# Reshaping a nanobody against a PadR family regulator

The target was a DNA-binding PadR family transcriptional regulator from Lachnospiraceae: MEKYEPLTETSFYILLCLSAGAGYGYNIMKMTDELSGGTLHLGPGTLYGALGKMQKKGWIVQTWQEESRKGYALTQKGGEVLDREIHRLEQMLVCARTVASCKKEGTQTAAWEDGEGTEPT

The starting binder was a nanobody (VHH) of 126 residues: QVQLQESGGGLVQAGGSLRLSCAASGGTGSPLRLAWFRQAPGKAREFAAGISAYFDLSDYEDSVKGRFTISRDNAKNTMYLQMNSLKPEDTAVYYCAAFYEDDSDDSDVVKAKEYWGKGTQVTVSS

Folding the sequences together gives this model.
Amino acid sequence: MEKYEPLTETSFYILLCLSAGAGYGYNIMKMTDELSGGTLHLGPGTLYGALGKMQKKGWIVQTWQEESRKGYALTQKGGEVLDREIHRLEQMLVCARTVASCKKEGTQTAAWEDGEGTEPT
Amino acid sequence: QVQLQESGGGLVQAGGSLRLSCAASGGTGSPLRLAWFRQAPGKAREFAAGISAYFDLSDYEDSVKGRFTISRDNAKNTMYLQMNSLKPEDTAVYYCAAFYEDDSDDSDVVKAKEYWGKGTQVTVSS
């Protein structure tokens, strides 16, 4: 059985940015900030460390290099990794919404079943 | 072997528009990424706009964002660059590029196989 680990938040956003068209480290850092709603700010050291690891895993490839800038692209394997993580997160959200829906139904049902009629709705 | 051919370059007044095309032939499979680069006289070649093939989404260098639009037509195997509000600083040779997974038997290297067009001149007069 292939070992299956969730992506770090950093890895997730890097793959997402590359899938969204970002091609350089600067654009990845900028887009990560925008997509995360300002909650994740990648510095160059963290970014390039993660890119190196992802390149070794075959998730990304180097495309073009300017003097100080390297370009990257998502491979088919990297796209599959991203899709599996999206699916995993989607299942977690479905679970959470199911539980929350049961909580809301229980609260509304309890108020209705008690016959108070004065409960806020 | 993939061959890329640009067209649509030329001379235009500042504020004008041009549409570049890049026709691809001779390849198998889909590219991972398509891009336009440009090289101004005396400068290094620089990224201008790109498409990630996975979701078919685009990104732009800050200097062209809002003025340039990259797109593609998969049925025609052609990529486009719509260039609006052109400035003299946009004068350059424009190159299309396509990046494919390297499926070489000999390589563990994770670099894209890159293909480039010959370039098309865009000149923006003031």

Every structure and binding effect described here was predicted by computation, and none was measured. Residues are numbered sequentially along each chain, without an antibody numbering scheme.

The site spanned the target's helices and loop from L18 to K30, a helical patch at Q55 and K56, the strands carrying V61 to W64 and Y72 to L74, and the helix from Q76 to I86. The binder's CDR1 lay near target G21 and T75, while CDR2 reached from target N27 across S19 to D83. CDR3 paired with the backbone of target Q62, and the framework met target Y24, K30, W64 and R69.

Each round began from the best design so far, called the parent.

## Round 1: Y54L

Y54L, in CDR2, was expected to make a weaker binder. The tyrosine had rested against target L74, G79 and D83, with hydrogen bonds to D83 and the G79 backbone. Leucine only grazed target L74, T75 and Q76, and the binder's nearby S52 also lost contacts. This spot probably suited tyrosine's long ring and polar tip, both of which leucine lacks. The starting design remained the parent.

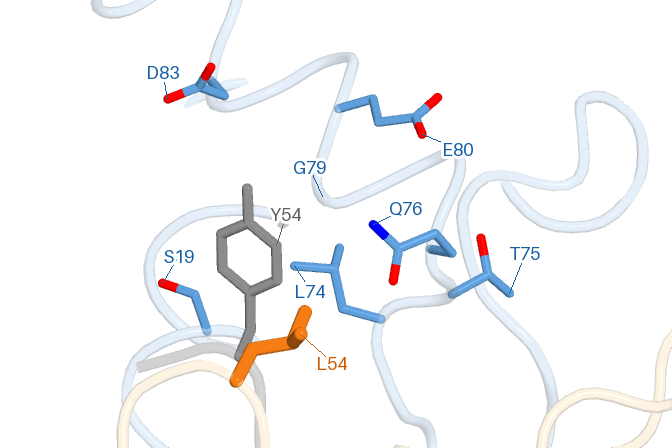
Y54L near target L74, G79 and D83, with the old side chain in gray, the new one in orange and target residues in blue. These views use one predicted model apiece and draw its polar contacts as dashes; the text counts only contacts that most of the models share.

## Round 2: S52T and F99L

With S52T in CDR2 and F99L in CDR3, the design was expected to bind about as well as the parent. T52 kept the hydrogen bond to the backbone of target S19 but lost the one to L18. L99 covered target T63 and W64, as phenylalanine had. Elsewhere, binder R33 and A35 gained contact with target W64, while binder Y54 lost its bond to target G79. These gains and losses may have balanced, and neither change was kept.

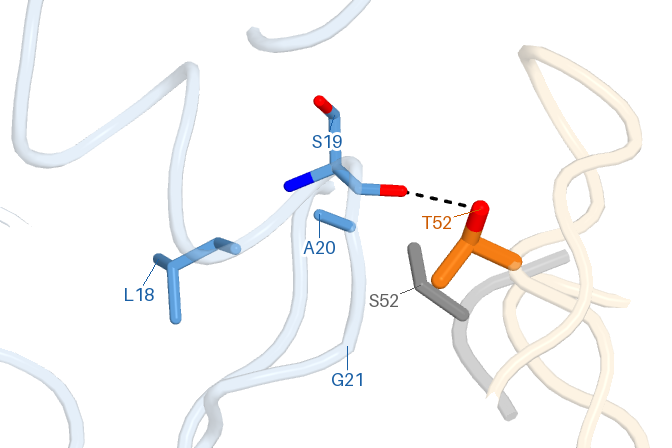
S52T beside target L18, S19, A20 and G21.

## Round 3: R33A and K111T

A weaker binder was expected from R33A in CDR1 together with K111T in CDR3. R33 had hydrogen-bonded to the backbone of target G21 and leaned on A73, whereas alanine hardly reached the surface. T111 made fuller contact with target Q62 than lysine had. Shortening residue 33 was a plausible cause, though the pair could not be separated, and both changes were dropped.

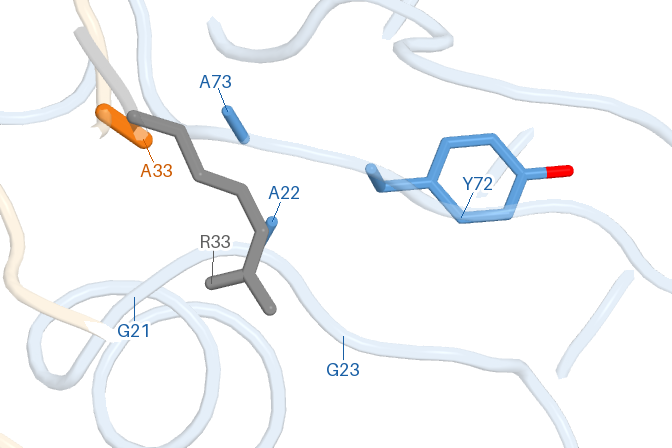
R33A near target G21, A22 and A73.

## Round 4: R33G

R33G alone was also expected to give a weaker binder. The complex could not be modelled reliably, so its contacts were unknown. Glycine removes the side chain and makes a loop more flexible, and either effect could have mattered. Taken with round 3, this suggested that position 33 benefited from some bulk. The parent stayed.

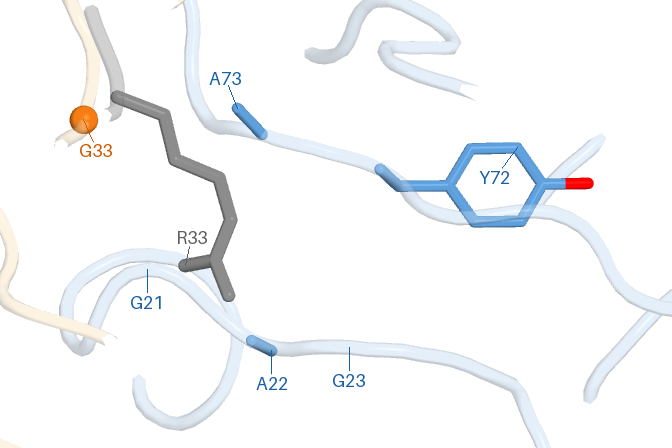
R33G with target G21, A22, Y72 and A73.

## Round 5: F55R and V110P

Combining F55R in CDR2 with V110P in CDR3 gave what was expected to be a stronger binder. F55 had lain against target S19 and L82; the positively charged arginine instead formed a salt bridge with target D83. Proline has no backbone NH to donate, and position 110 lost its hydrogen bond to target Q55. It nevertheless nestled against target Q55 and V61 and kept the backbone pairing with Q62.

The new charge pair, a stiffer CDR3 or both may have helped. This design became the parent.

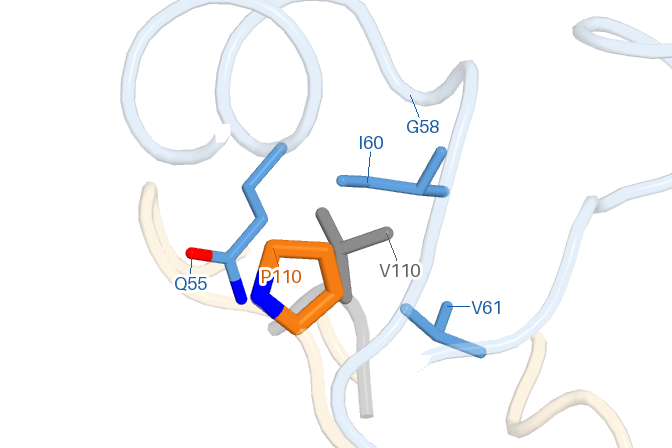
V110P beside target Q55, I60 and V61.

## Round 6: D59L

D59L, in CDR2, was expected to produce a much weaker binder. Aspartate had sat against target G21 and A22 while hydrogen-bonding to N27. Leucine kept the packing and reached target M31, but could not make that bond. A branched, nonpolar side chain may have fitted poorly beside this partly polar surface, although the contacts did not establish why the penalty was so large. D59 was retained.

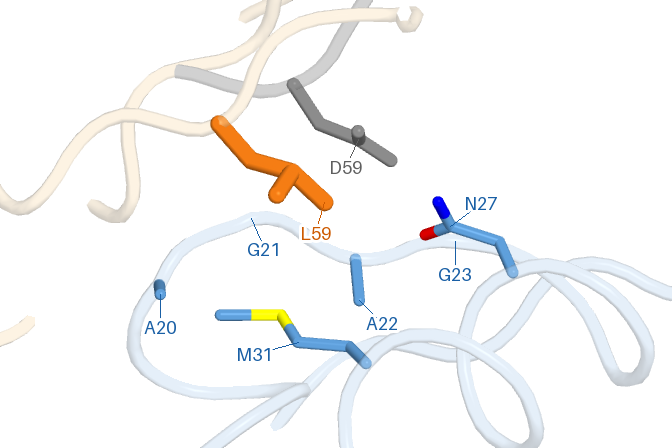
D59L among target G21, A22, N27 and M31.

## Round 7: D59G and V109I

Predicted binding was essentially unchanged by D59G plus the CDR3 change V109I. Glycine lost the bond to target N27 and only brushed A20 and G21, while I109, like valine, made little contact. Binder R33 gained packing against target G21 and a hydrogen bond to the A22 backbone, which may have compensated. The N27 bond was therefore dispensable in this setting, and its loss was unlikely to be the whole explanation for round 6. The parent was kept.

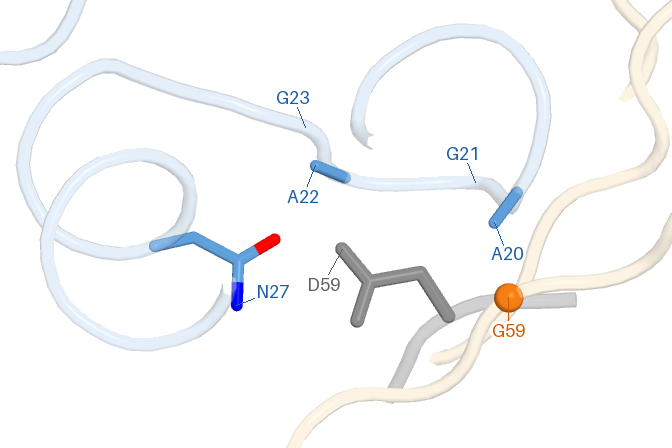
D59G near target A20, G21 and N27.

## Round 8: R55K

The R55K variant was expected to be a weaker binder. Lysine preserved the salt bridge to target D83, so charge alone did not explain the difference. Nearby, binder Y54 gained packing but lost its bond to the backbone of target G79, and binder F47 lost contact with target Y24. Arginine's flat, branched tip may have offered a better geometry, and it stayed in the parent.

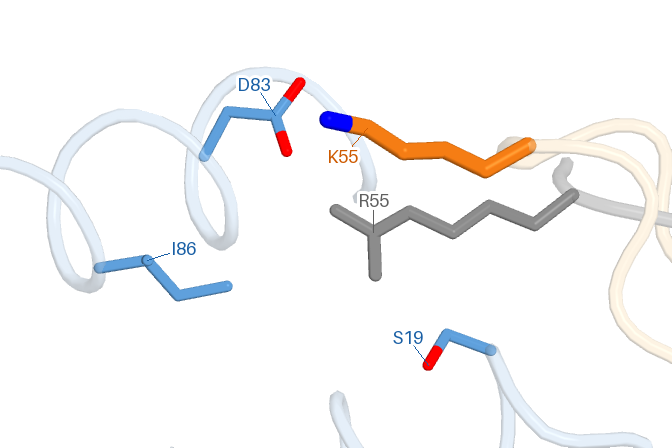
R55K with target S19, D83 and I86.

## Round 9: Y54R and D59H

Y54R and D59H together were expected to make a far weaker binder. No dependable model of the complex emerged. The changes replaced the CDR2 side chains that had hydrogen-bonded to target G79, D83 and N27, so both ends of that contact surface may have been disturbed. Neither change could be singled out, and neither was kept.

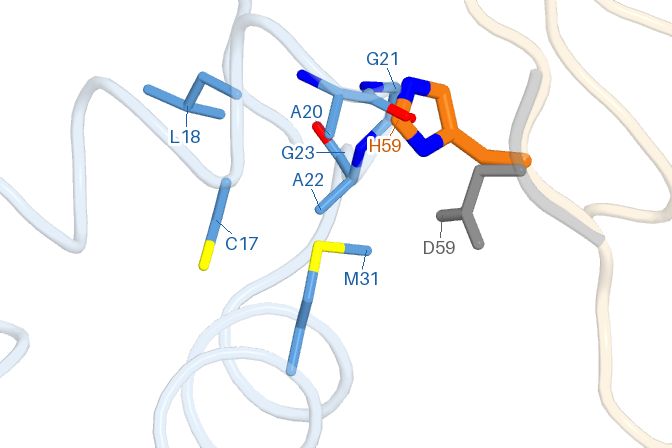
D59H laid onto the parent's pose, near target G21, A22 and M31.

## Round 10: E101R

Reversing a CDR3 charge with E101R was expected to yield a much weaker binder. Glutamate had rested on target T75, whereas arginine found no lasting partner. That modest loss did not readily explain so large an effect. In the starting design, E101 had also hydrogen-bonded to the backbone of target Q76, at the beginning of a helix. Such sites often favor a negative charge, which offered one possible reason. E101 remained.

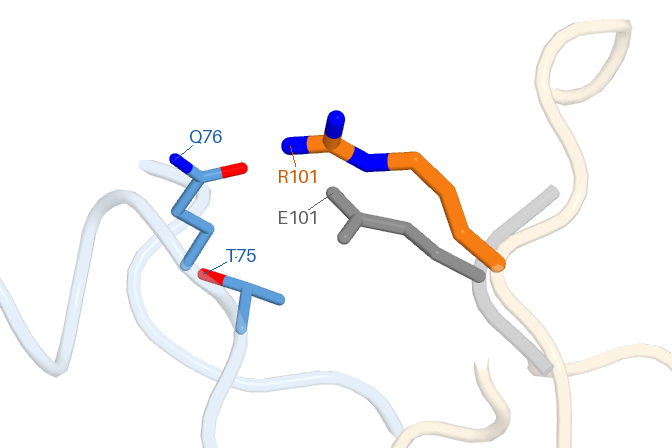
E101R beside target T75 and Q76.

## Round 11: D59H and K111N

A much weaker binder was predicted when D59H was paired with K111N. Histidine still lay against target G21 and A22 but made no bond to N27, and N111 had only a glancing contact with target Q62, where lysine had packed in the parent. The salt bridge from binder E61 to target R69 also disappeared. Both designs containing H59 had fared badly, which cast suspicion on it without isolating it. The pair was discarded.

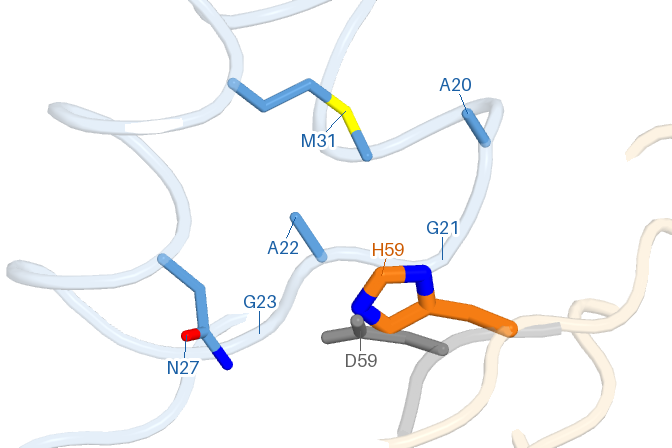
D59H near target G21, A22 and N27.

## Round 12: L57T and E114F

The design carrying L57T in CDR2 and E114F in CDR3 was expected to be a far weaker binder. In the parent, L57 had covered target A20, and E114 had sat at the fringe of target T63 and W64. The variant could not be placed on the target with confidence, so contacts offered no explanation. The parent was unchanged.

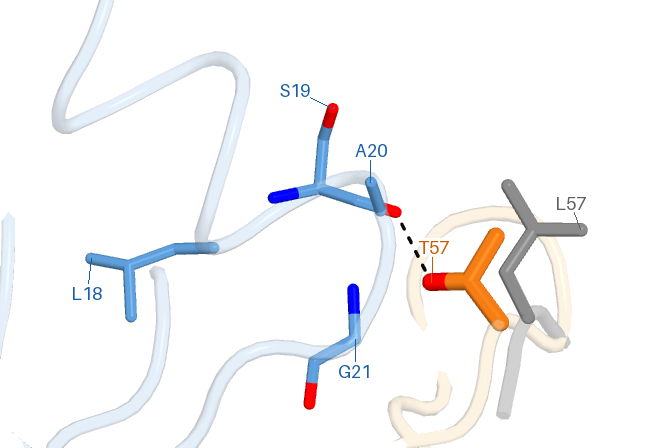
L57T with target S19, A20 and G21.

## Round 13: L57Y and D59Y

Two tyrosines, L57Y and D59Y, were expected to make a weaker binder. Y57 spread over target S19 and A20, while Y59 touched target G21, N27 and M31 without the aspartate's hydrogen bond. Binder E61 again lost its salt bridge to target R69. The penalty was smaller than for D59L, so size alone did not account for the preferences at position 59. Neither tyrosine was carried forward.

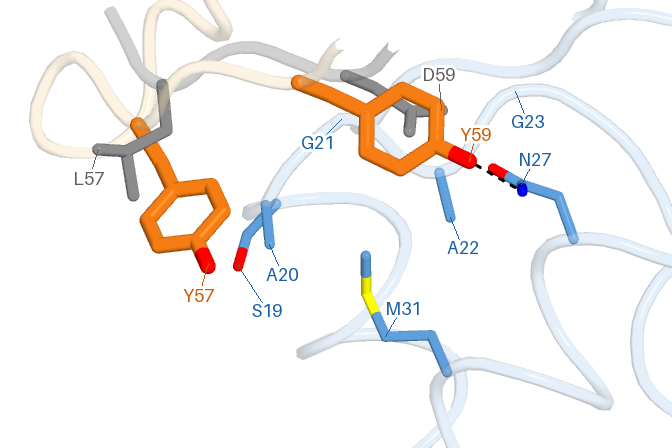
L57Y and D59Y along target S19, A20, N27 and M31.

## Round 14: R55G and D108E

With R55G and the CDR3 change D108E, the expectation was a much weaker binder. There was no reliable bound structure to inspect. Glycine could not supply the salt bridge to target D83, while D108 had only skimmed target Q55 and K56. Losing arginine seemed the likelier cause, although D108E was never tested alone. Both changes were set aside.

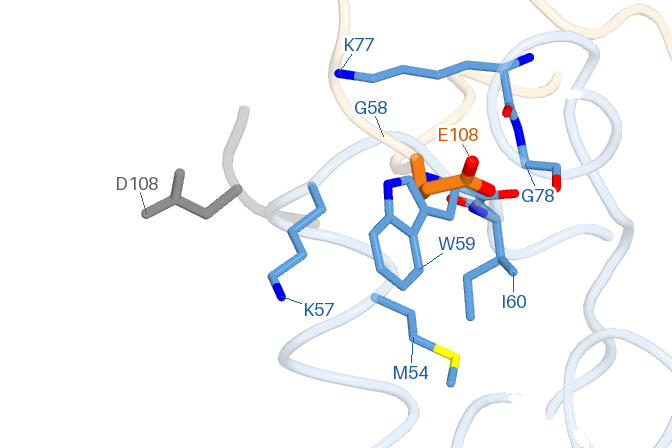
D108E laid onto the parent's pose, near target M54, K57, G58 and W59.

## Round 15: L57Y

On its own, L57Y was expected to give a weaker binder. The ring added contact with target S19 to the existing one with A20. However, binder S52 lost its hydrogen bond to the backbone of target L18, and binder D59 lost its bond to target N27. The larger side chain may have displaced its CDR2 neighbors, so the extra packing came at a cost. The parent stood.

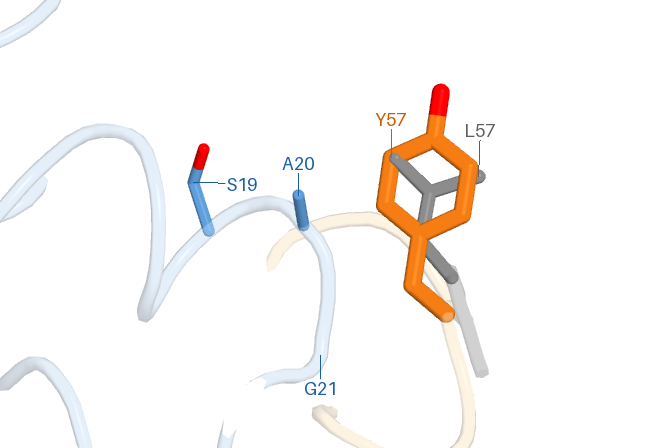
L57Y over target S19, A20 and G21.

## Round 16: R33L

The R33L variant was expected to be a stronger binder. Leucine replaced arginine's hydrogen bond to the backbone of target G21 with packing against the same residue. Binder L32 regained contact with target T75, and binder Y54 exchanged its bond to target G79 for packing against L82 and D83.

Read alongside the alanine and glycine variants, this suggested that position 33 needed to fill space more than it needed a charge or hydrogen bond. R33L joined F55R and V110P in the new parent.

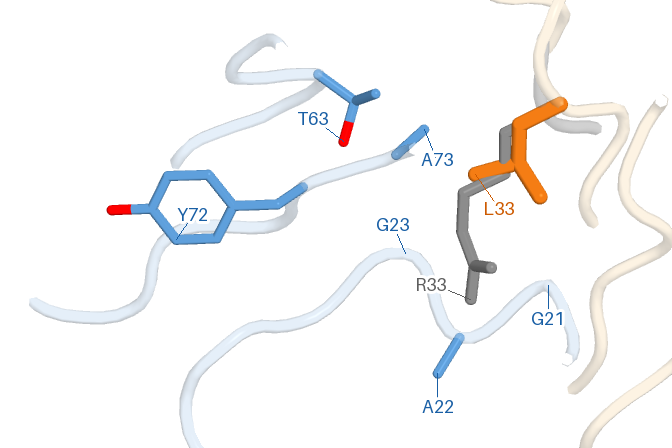
R33L among target G21, T63 and A73.

## Round 17: S52Q and L57G

S52Q and L57G, both in CDR2, were expected to make a stronger binder. In the parent, S52 had scarcely reached target S19, A20 and G21. The longer glutamine lay against target G21 and A73 and hydrogen-bonded to the backbones of Y72 and L74. Its amide can both donate and accept hydrogen bonds, which suits an exposed strand edge.

G57 gave up most of leucine's contact with target S19 and A20, while binder Y54 recovered its bond to target G79. Glycine may have let the loop settle, but neither change was tested alone. Both were kept.

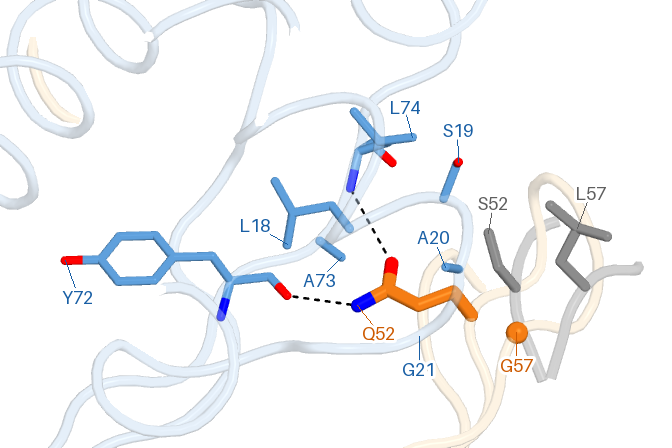
S52Q and L57G near target S19, A20, G21, Y72, A73 and L74.

## The final design

The best design carried R33L, S52Q, F55R, L57G and V110P: QVQLQESGGGLVQAGGSLRLSCAASGGTGSPLLLAWFRQAPGKAREFAAGIQAYRDGSDYEDSVKGRFTISRDNAKNTMYLQMNSLKPEDTAVYYCAAFYEDDSDDSDVPKAKEYWGKGTQVTVSS

It was expected to be a much stronger binder than the starting nanobody, and its interface was predicted with confidence. In this model, binder L33 rested against target T63.

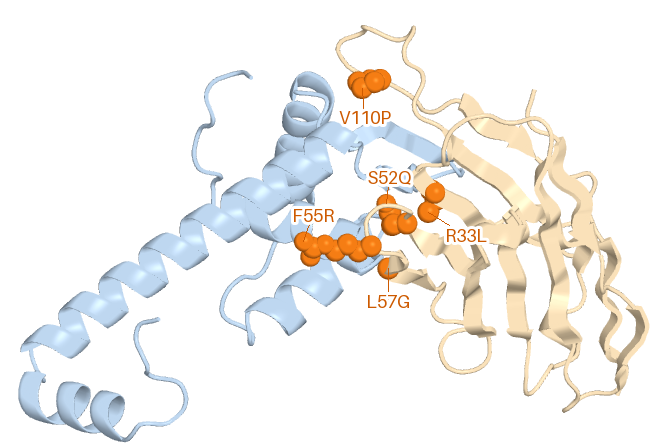
The final complex, with the target in pale blue, the binder in pale orange and side chains that differ from the start as orange spheres.

## What this target wants from a binder

The predictions favored a CDR2 with well-placed polar groups: tyrosine at 54 for target G79 and D83, arginine at 55 for target D83, and aspartate at 59 near target N27. They also favored glutamine at 52, reaching the backbone of target Y72 and L74, when accompanied by glycine at 57. In CDR1, the medium-sized, nonpolar leucine did best of the residues tried at 33.

Across the rest of the modelled interface, the binder's aromatic F37, F47 and F99 surrounded target W64, and binder P110 and A112 paired with the backbone of target Q62. Binder E101 lay against target T75, while the acidic E61 and D62 of the framework met target R69 and K30. The framework positions and A112 were never varied, so their importance was inferred from structure alone.

The predictions argued against glycine at 33, leucine at 54, lysine at 55 and tyrosine at 57, and strongly against leucine at 59 and arginine at 101. Alanine at 33, glycine at 55 and histidine at 59 also looked unfavorable, though each appeared only alongside a second change.